Our target was a C-type lysozyme inhibitor domain-containing protein from Synechococcales, possibly just one domain of the full protein. The site in question lay across several strands and their neighboring loops.

The target sequence: MGSSLWRPVLGLLLLQNAVLAVEGEPNPVQPRTMQCRFEGGTWRSSRVADYGSAIELEHPDGSTMTYHFAVDTAPPLGGEAVDNQGSRWLIAKQPAPYQLSFRMASSGRTIDCRS

The starting design, a 69-residue minibinder: MMNIYEVRAEFFKQLLEVAKENGVKDKDIKYFYFTRARVRVKYFGAALKGRDIREVVEELVEDYKRSQQ

Folding the sequences together gives this model.
Amino acid sequence: MGSSLWRPVLGLLLLQNAVLAVEGEPNPVQPRTMQCRFEGGTWRSSRVADYGSAIELEHPDGSTMTYHFAVDTAPPLGGEAVDNQGSRWLIAKQPAPYQLSFRMASSGRTIDCRS
Amino acid sequence: MMNIYEVRAEFFKQLLEVAKENGVKDKDIKYFYFTRARVRVKYFGAALKGRDIREVVEELVEDYKRSQQ
């Protein structure tokens, strides 16, 4: 039941079009393409999925890394995170325009992403 | 003894493996897990307290499947 109502007759009691945002369940996180640079390199397209409590980021080699925030709630401006290899990162989120900044604690390695 | 980071990595690896074994798409189990703090507290929390990771992850995937009925 996710999309807009091109079937207005169904349900009969549907005053629910845009108001329903007919994805009535919590909206699934949609991967988005961002421009990211790794270690201050060139900007390149990367897929990003922000689940709130974790961020998934496609790396230049096509692999995907997941960064798990240390808190159980979705930190709105980011915070400390750990990746799937156990490395610690500080991740900053800017909400408008949406931007991300990753800094690895052990090496100072950086990743920047912009919309 | 595994530290919290090692537990987290192994837990997430097992989560994706068990979901796949049960026909659950990676995207769906990730969404279920990452957007629900109560799920993480219940299952990842149990793993942190020493429960067998595979067993806990299997329970999590079963809860997901029940939520879809």

The target's strands offered residues such as Ala54, Thr66, His68, Glu80, Val82 and Arg88, and its loops added Tyr51, Ser53, Asp72 and Asn84. Every structure and binding outcome here was computed, and none was measured in an experiment.

We began with Tyr31Arg, in the binder's second helix, and our calculations indicated that it disfavored complex formation. Neither the starting design nor this variant could be placed reliably on the target, so there were no contacts to explain the difference.

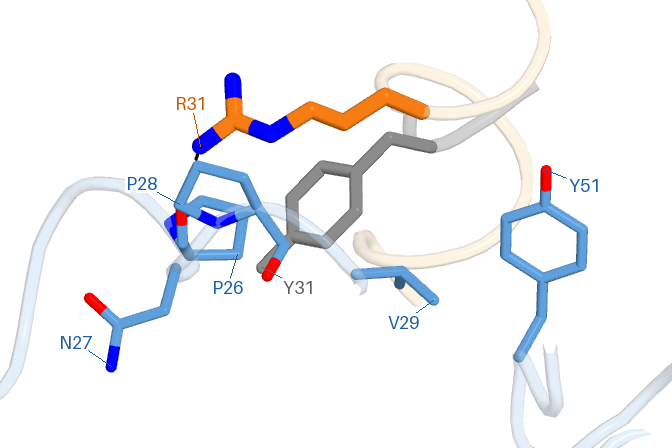
Tyr31Arg near the target's Pro26 to Val29 and Tyr51, with the old side chain in gray, the new one in orange and target residues in blue. The close-ups each come from a single predicted structure, whose polar contacts are dashed; the description keeps to bonds found in a majority of the models.

Next came Arg40Thr, in the third helix, and against the starting design, predicted binding was weaker. A long, positive side chain had become short and neutral, but with the binder's position still uncertain, we could not say why that mattered.

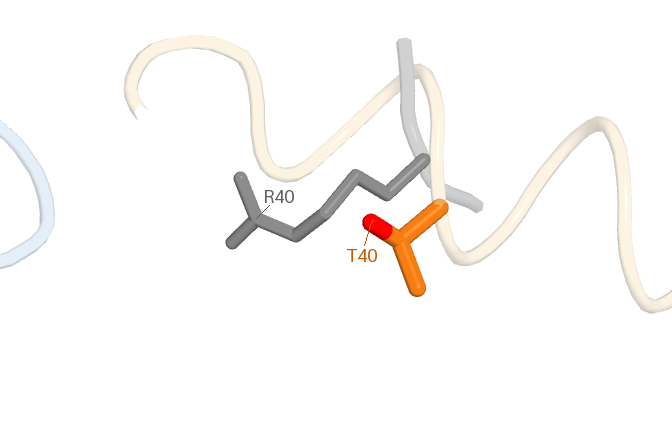
Arg40Thr, with the old binder overlaid on the new pose and no target residue close enough to draw.

Combining Gln14Glu, Lys30Phe, Tyr31Arg and Arg36His likely made a looser binder. These mutations spanned the first two helices and a loop. No dependable pose emerged, and the blame could not be pinned on any one of them.

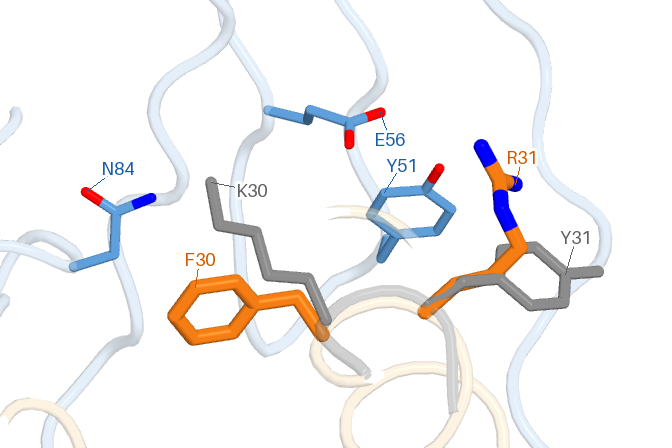
Tyr31Arg and Lys30Phe near the target's Tyr51, Glu56 and Asn84, with the old binder overlaid on the new pose.

Arg8Tyr, in the first helix, was calculated to disfavor the complex. It traded a flexible, charged side chain for an aromatic ring and left the placement unresolved, so we kept the starting design.

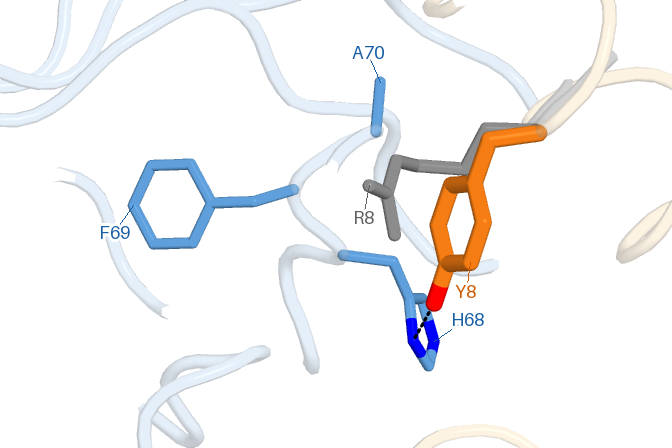
Arg8Tyr near the target's His68, Phe69 and Ala70, with the old binder overlaid on the new pose.

With Phe34Leu, in the second helix, predicted binding was stronger than at the start. The binder now had a well-defined pose, in which Leu34 rested against the target's Tyr51 and Ala54 and made a backbone hydrogen bond with Ser53. Leucine is hydrophobic but smaller than phenylalanine, so it may have fitted where the ring could not. This became the best design so far.

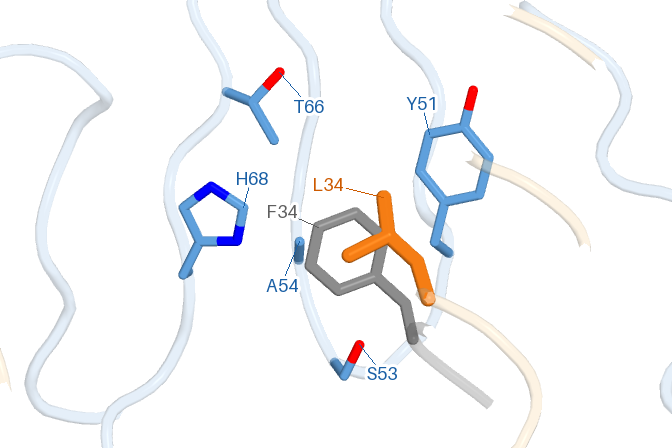
Phe34Leu with the target's Tyr51, Ser53, Ala54, Thr66 and His68.

On that background, Tyr5Leu in the first helix likely loosened binding. The binder's Tyr5 had hydrogen-bonded to the target's Glu80 and Arg88 while lying against both and Val82. With leucine, the pose became uncertain again. A tyrosine offers a flat ring and a polar hydroxyl together, and leucine presumably could not stand in for that combination.

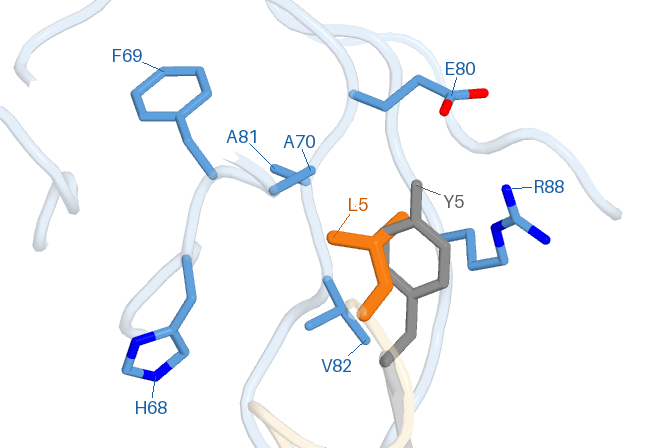
Tyr5Leu with target residues including Glu80, Val82 and Arg88.

Our calculations indicated that Arg38Gln, in the third helix, worked against complex formation. Arg38 had formed a salt bridge with the target's Glu23, whereas the neutral glutamine made no lasting contact. The binder's Tyr5 also lost its hydrogen bond to Arg88, and its Arg40 stopped packing on Ser53. The missing charge pair was a plausible cause, and Arg38 stayed.

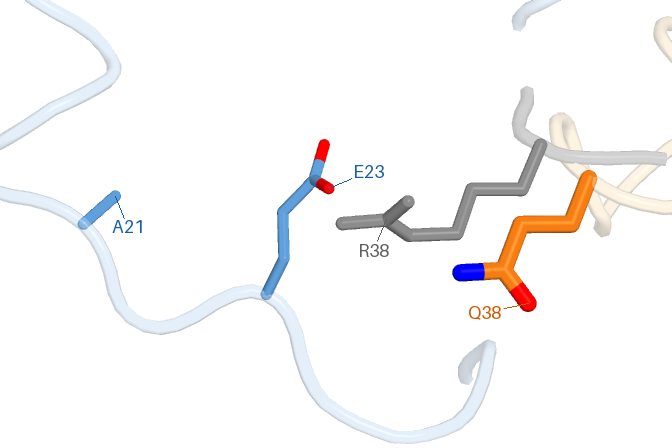
Arg38Gln with the target's Ala21 and Glu23.

Next door we tried Ala37Arg, and compared with the best design so far, computed binding was stronger. Alanine had only grazed the target's Asp72, while arginine hydrogen-bonded to that residue's backbone. The longer reach probably helped, even though the bond from the binder's Tyr5 to Arg88 dropped out here too. We carried Arg37 forward.

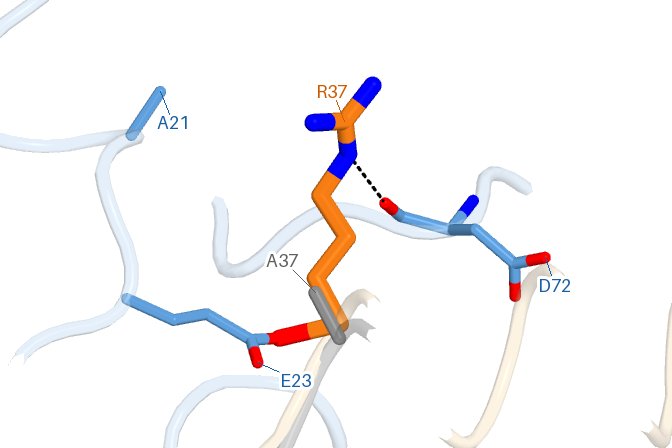
Ala37Arg with the target's Ala21, Glu23 and Asp72.

Together, Ile4Arg, Asn22Arg, Tyr31Ile and Phe44Leu likely made a tighter binder. Positions 4 and 22 in the first helix and 44 in the third had no persistent target contact before or after. Tyr31 had lain along the target's Pro26 to Val29, hydrogen-bonding to the backbone of Pro26 and Asn27, whereas Ile31 only brushed Tyr51.

Meanwhile, the binder's Arg8 gained a salt bridge with Asp72, and its Arg40 a hydrogen bond to Ser53. Those gains may have outweighed the loss, though no single mutation could take the credit. All four went into the best design so far.

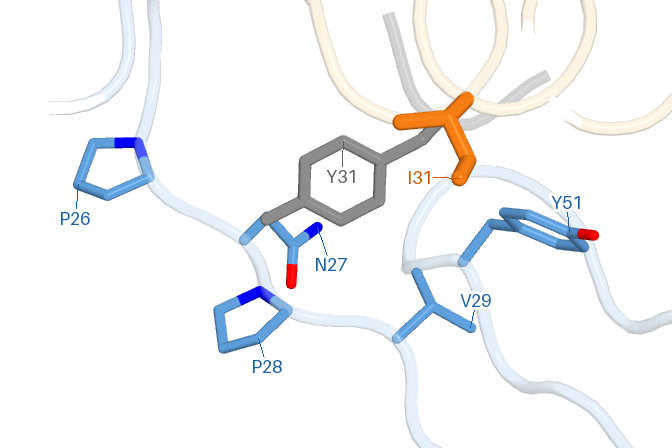
Tyr31Ile with the target's Pro26 to Val29 and Tyr51.

Phe12Thr, Thr35Tyr, Arg37Gln and Arg40Asn, made together, were calculated to disfavor the complex strongly. In the first helix, Phe12 had covered the target's Thr66, His68 and Asn84, and in the second, Thr35 had leaned on Tyr51. Arg37 had by then been packing against Asp72, while Arg40 formed a salt bridge with Asp72 and hydrogen-bonded to its backbone and to Ser53. With so much changed at once, no reliable pose remained, and the individual costs could not be separated.

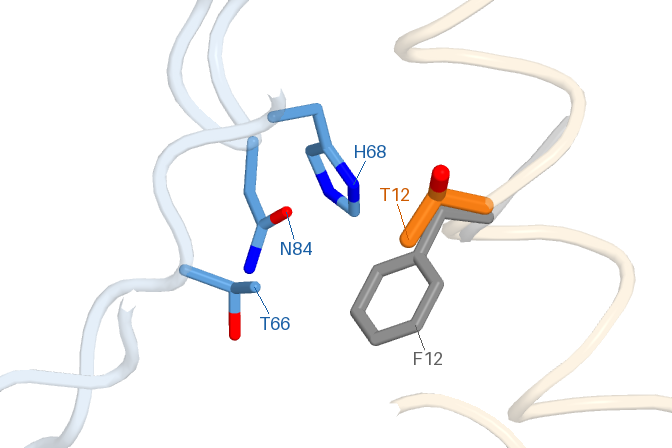
Phe12Thr with the target's Thr66, His68 and Asn84, the variant overlaid on the earlier design's pose.

For Thr35Met alone, predicted binding was far weaker than for the best design so far. Threonine had sat against the target's Tyr51, and with methionine the binder had no settled placement. That suggested little room for a longer side chain, which would also fit the earlier variant carrying tyrosine here.

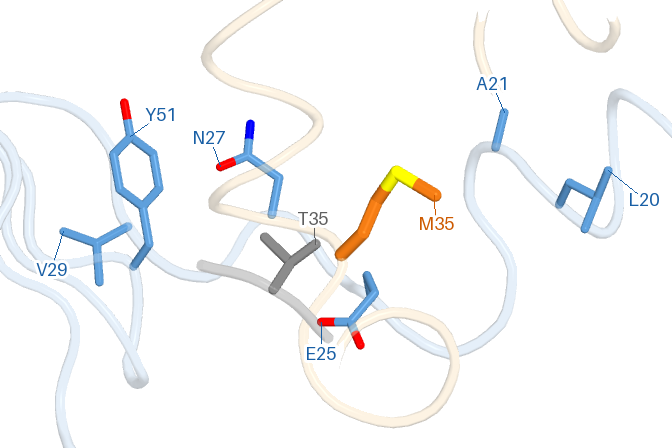
Thr35Met with target residues including Asn27, Val29 and Tyr51.

Arg66Lys, in the binder's fourth helix, likely left binding neither tighter nor looser. The charge was conserved, and neither side chain engaged the target consistently. We retained the arginine.

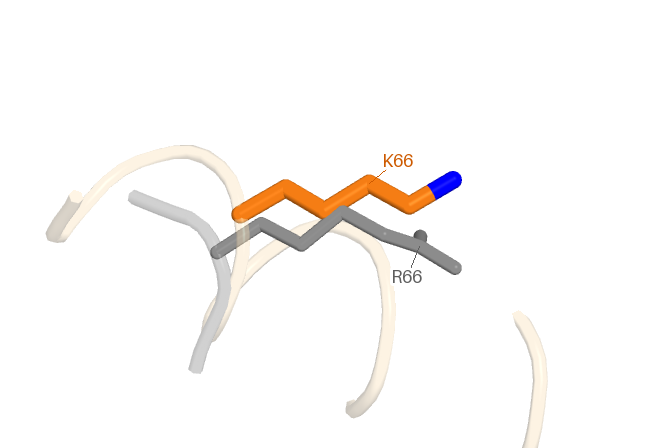
Arg66Lys, with no target residue close enough to draw.

Our calculations indicated that Arg8Lys was roughly neutral toward complex formation. Lysine still packed on the target's His68 and Val82 and hydrogen-bonded to the backbone of Phe69, but it gave up arginine's contacts with Ala70 and the salt bridge with Asp72. That bridge therefore seemed dispensable, provided a long, positive side chain kept the other contacts. Arg8 stayed in place.

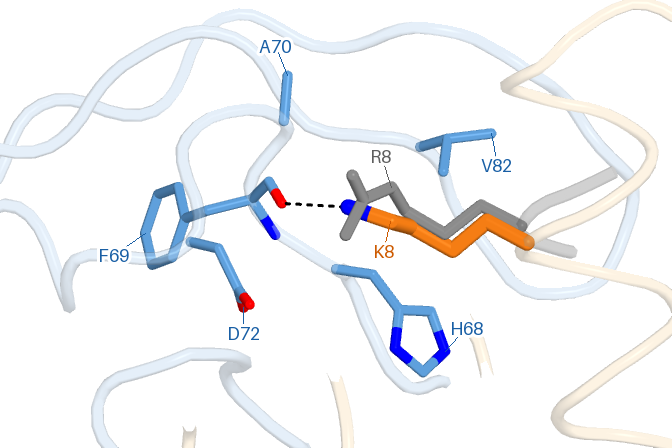
Arg8Lys with the target's His68, Phe69, Ala70, Asp72 and Val82.

Then came Ala9Tyr, in the first helix, and against the best design so far, modelled binding was far weaker. Alanine had nestled against the target's Asn84. Tyrosine kept that contact, reached Gln85 and hydrogen-bonded to the backbone of Asn84. However, the binder's Arg8 lost its packing on Ala70 and Val82, and its Arg37 came off Asp72. The bulky ring may have nudged the binder out of its seat, so new contacts in one place came at a price elsewhere.

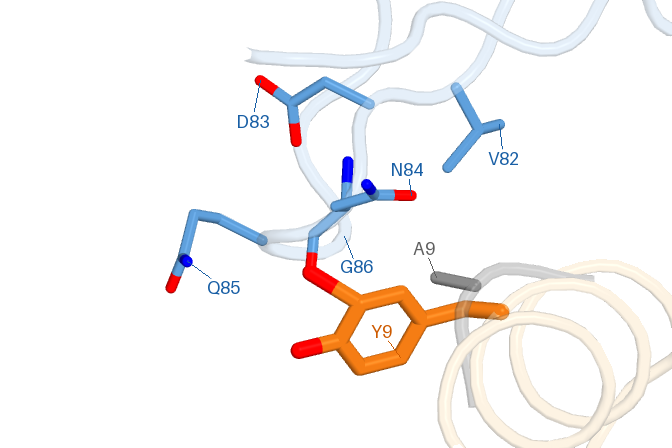
Ala9Tyr with the target's Val82 to Gly86, including Asn84 and Gln85.

Arg37Phe likely made the binder about as tight as before. Phenylalanine packed on the target's Asp72, as arginine had, and also touched Thr73. The earlier gain over alanine thus seemed to owe more to size than to charge. With no clear benefit, we kept Arg37.

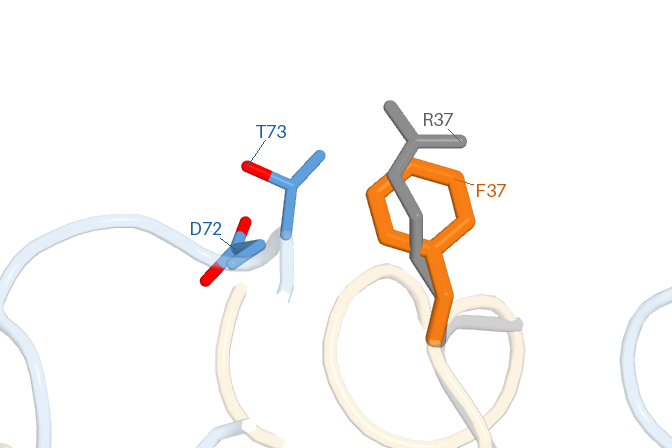
Arg37Phe with the target's Asp72 and Thr73, the old binder overlaid on the new pose.

The combination of Tyr5Arg, Arg8Gln, Arg37Asp and Ser67Ala was calculated to disfavor the complex heavily. It replaced the tyrosine that met the target's Glu80, Val82 and Arg88, along with the arginine that spanned His68 to Asp72. It also put a negative charge where Arg37 had touched the acidic Asp72. Ser67, in the fourth helix, had made no stable contact. The pose became unreliable, and any of the three interface mutations could have contributed.

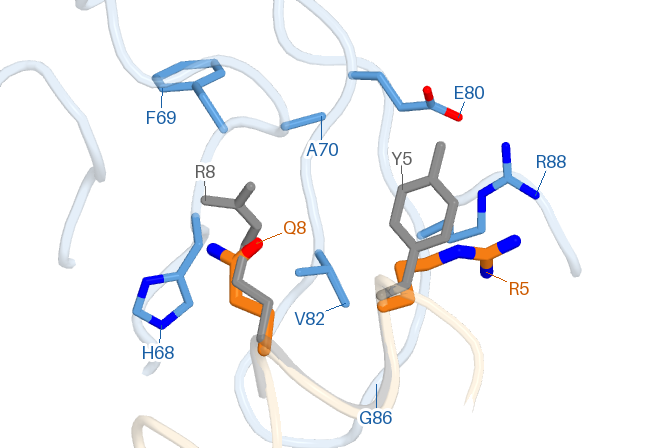
Arg8Gln and Tyr5Arg with target residues including His68, Glu80, Val82 and Arg88, the variant overlaid on the earlier design's pose.

The best design overall carried Phe34Leu and Ala37Arg, plus Ile4Arg, Asn22Arg, Tyr31Ile and Phe44Leu. It was predicted to bind far better than the starting design, with a confidently modelled interface.

Its sequence: MMNRYEVRAEFFKQLLEVAKERGVKDKDIKIFYLTRRRVRVKYLGAALKGRDIREVVEELVEDYKRSQQ

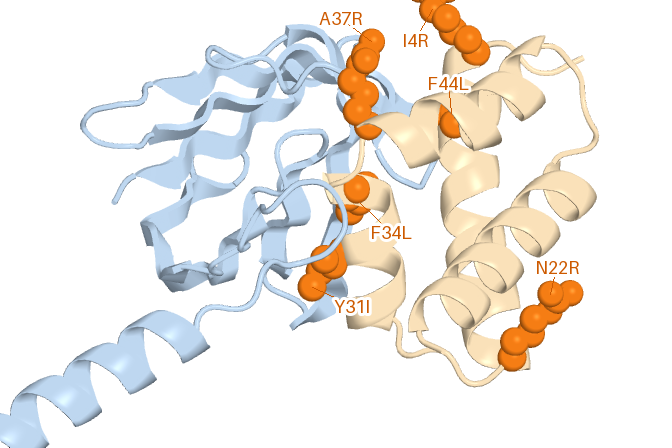
The final complex, with the target in pale blue, the binder in pale orange and side chains that differ from the start as orange spheres.

So what did this target want from a binder? On the first helix, the predictions favored tyrosine at position 5 for the target's Glu80, Val82 and Arg88, arginine or lysine at 8 along His68 and Phe69, and a small residue at 9 against Asn84. On the second, they favored leucine at 34 and a compact threonine at 35 around the target's Tyr51. On the third, they favored a large side chain at 37 beside Asp72, and arginines at 38 and 40, the latter linking Ser53 and Asp72.

The binder's Phe12 on His68 and its Lys30, paired with Glu56, also belonged to the interface, though neither was changed alone. The predictions argued against adding bulk at 9 or 35, restoring phenylalanine at 34, or giving up the tyrosine at 5 or the arginines at 38 and 40.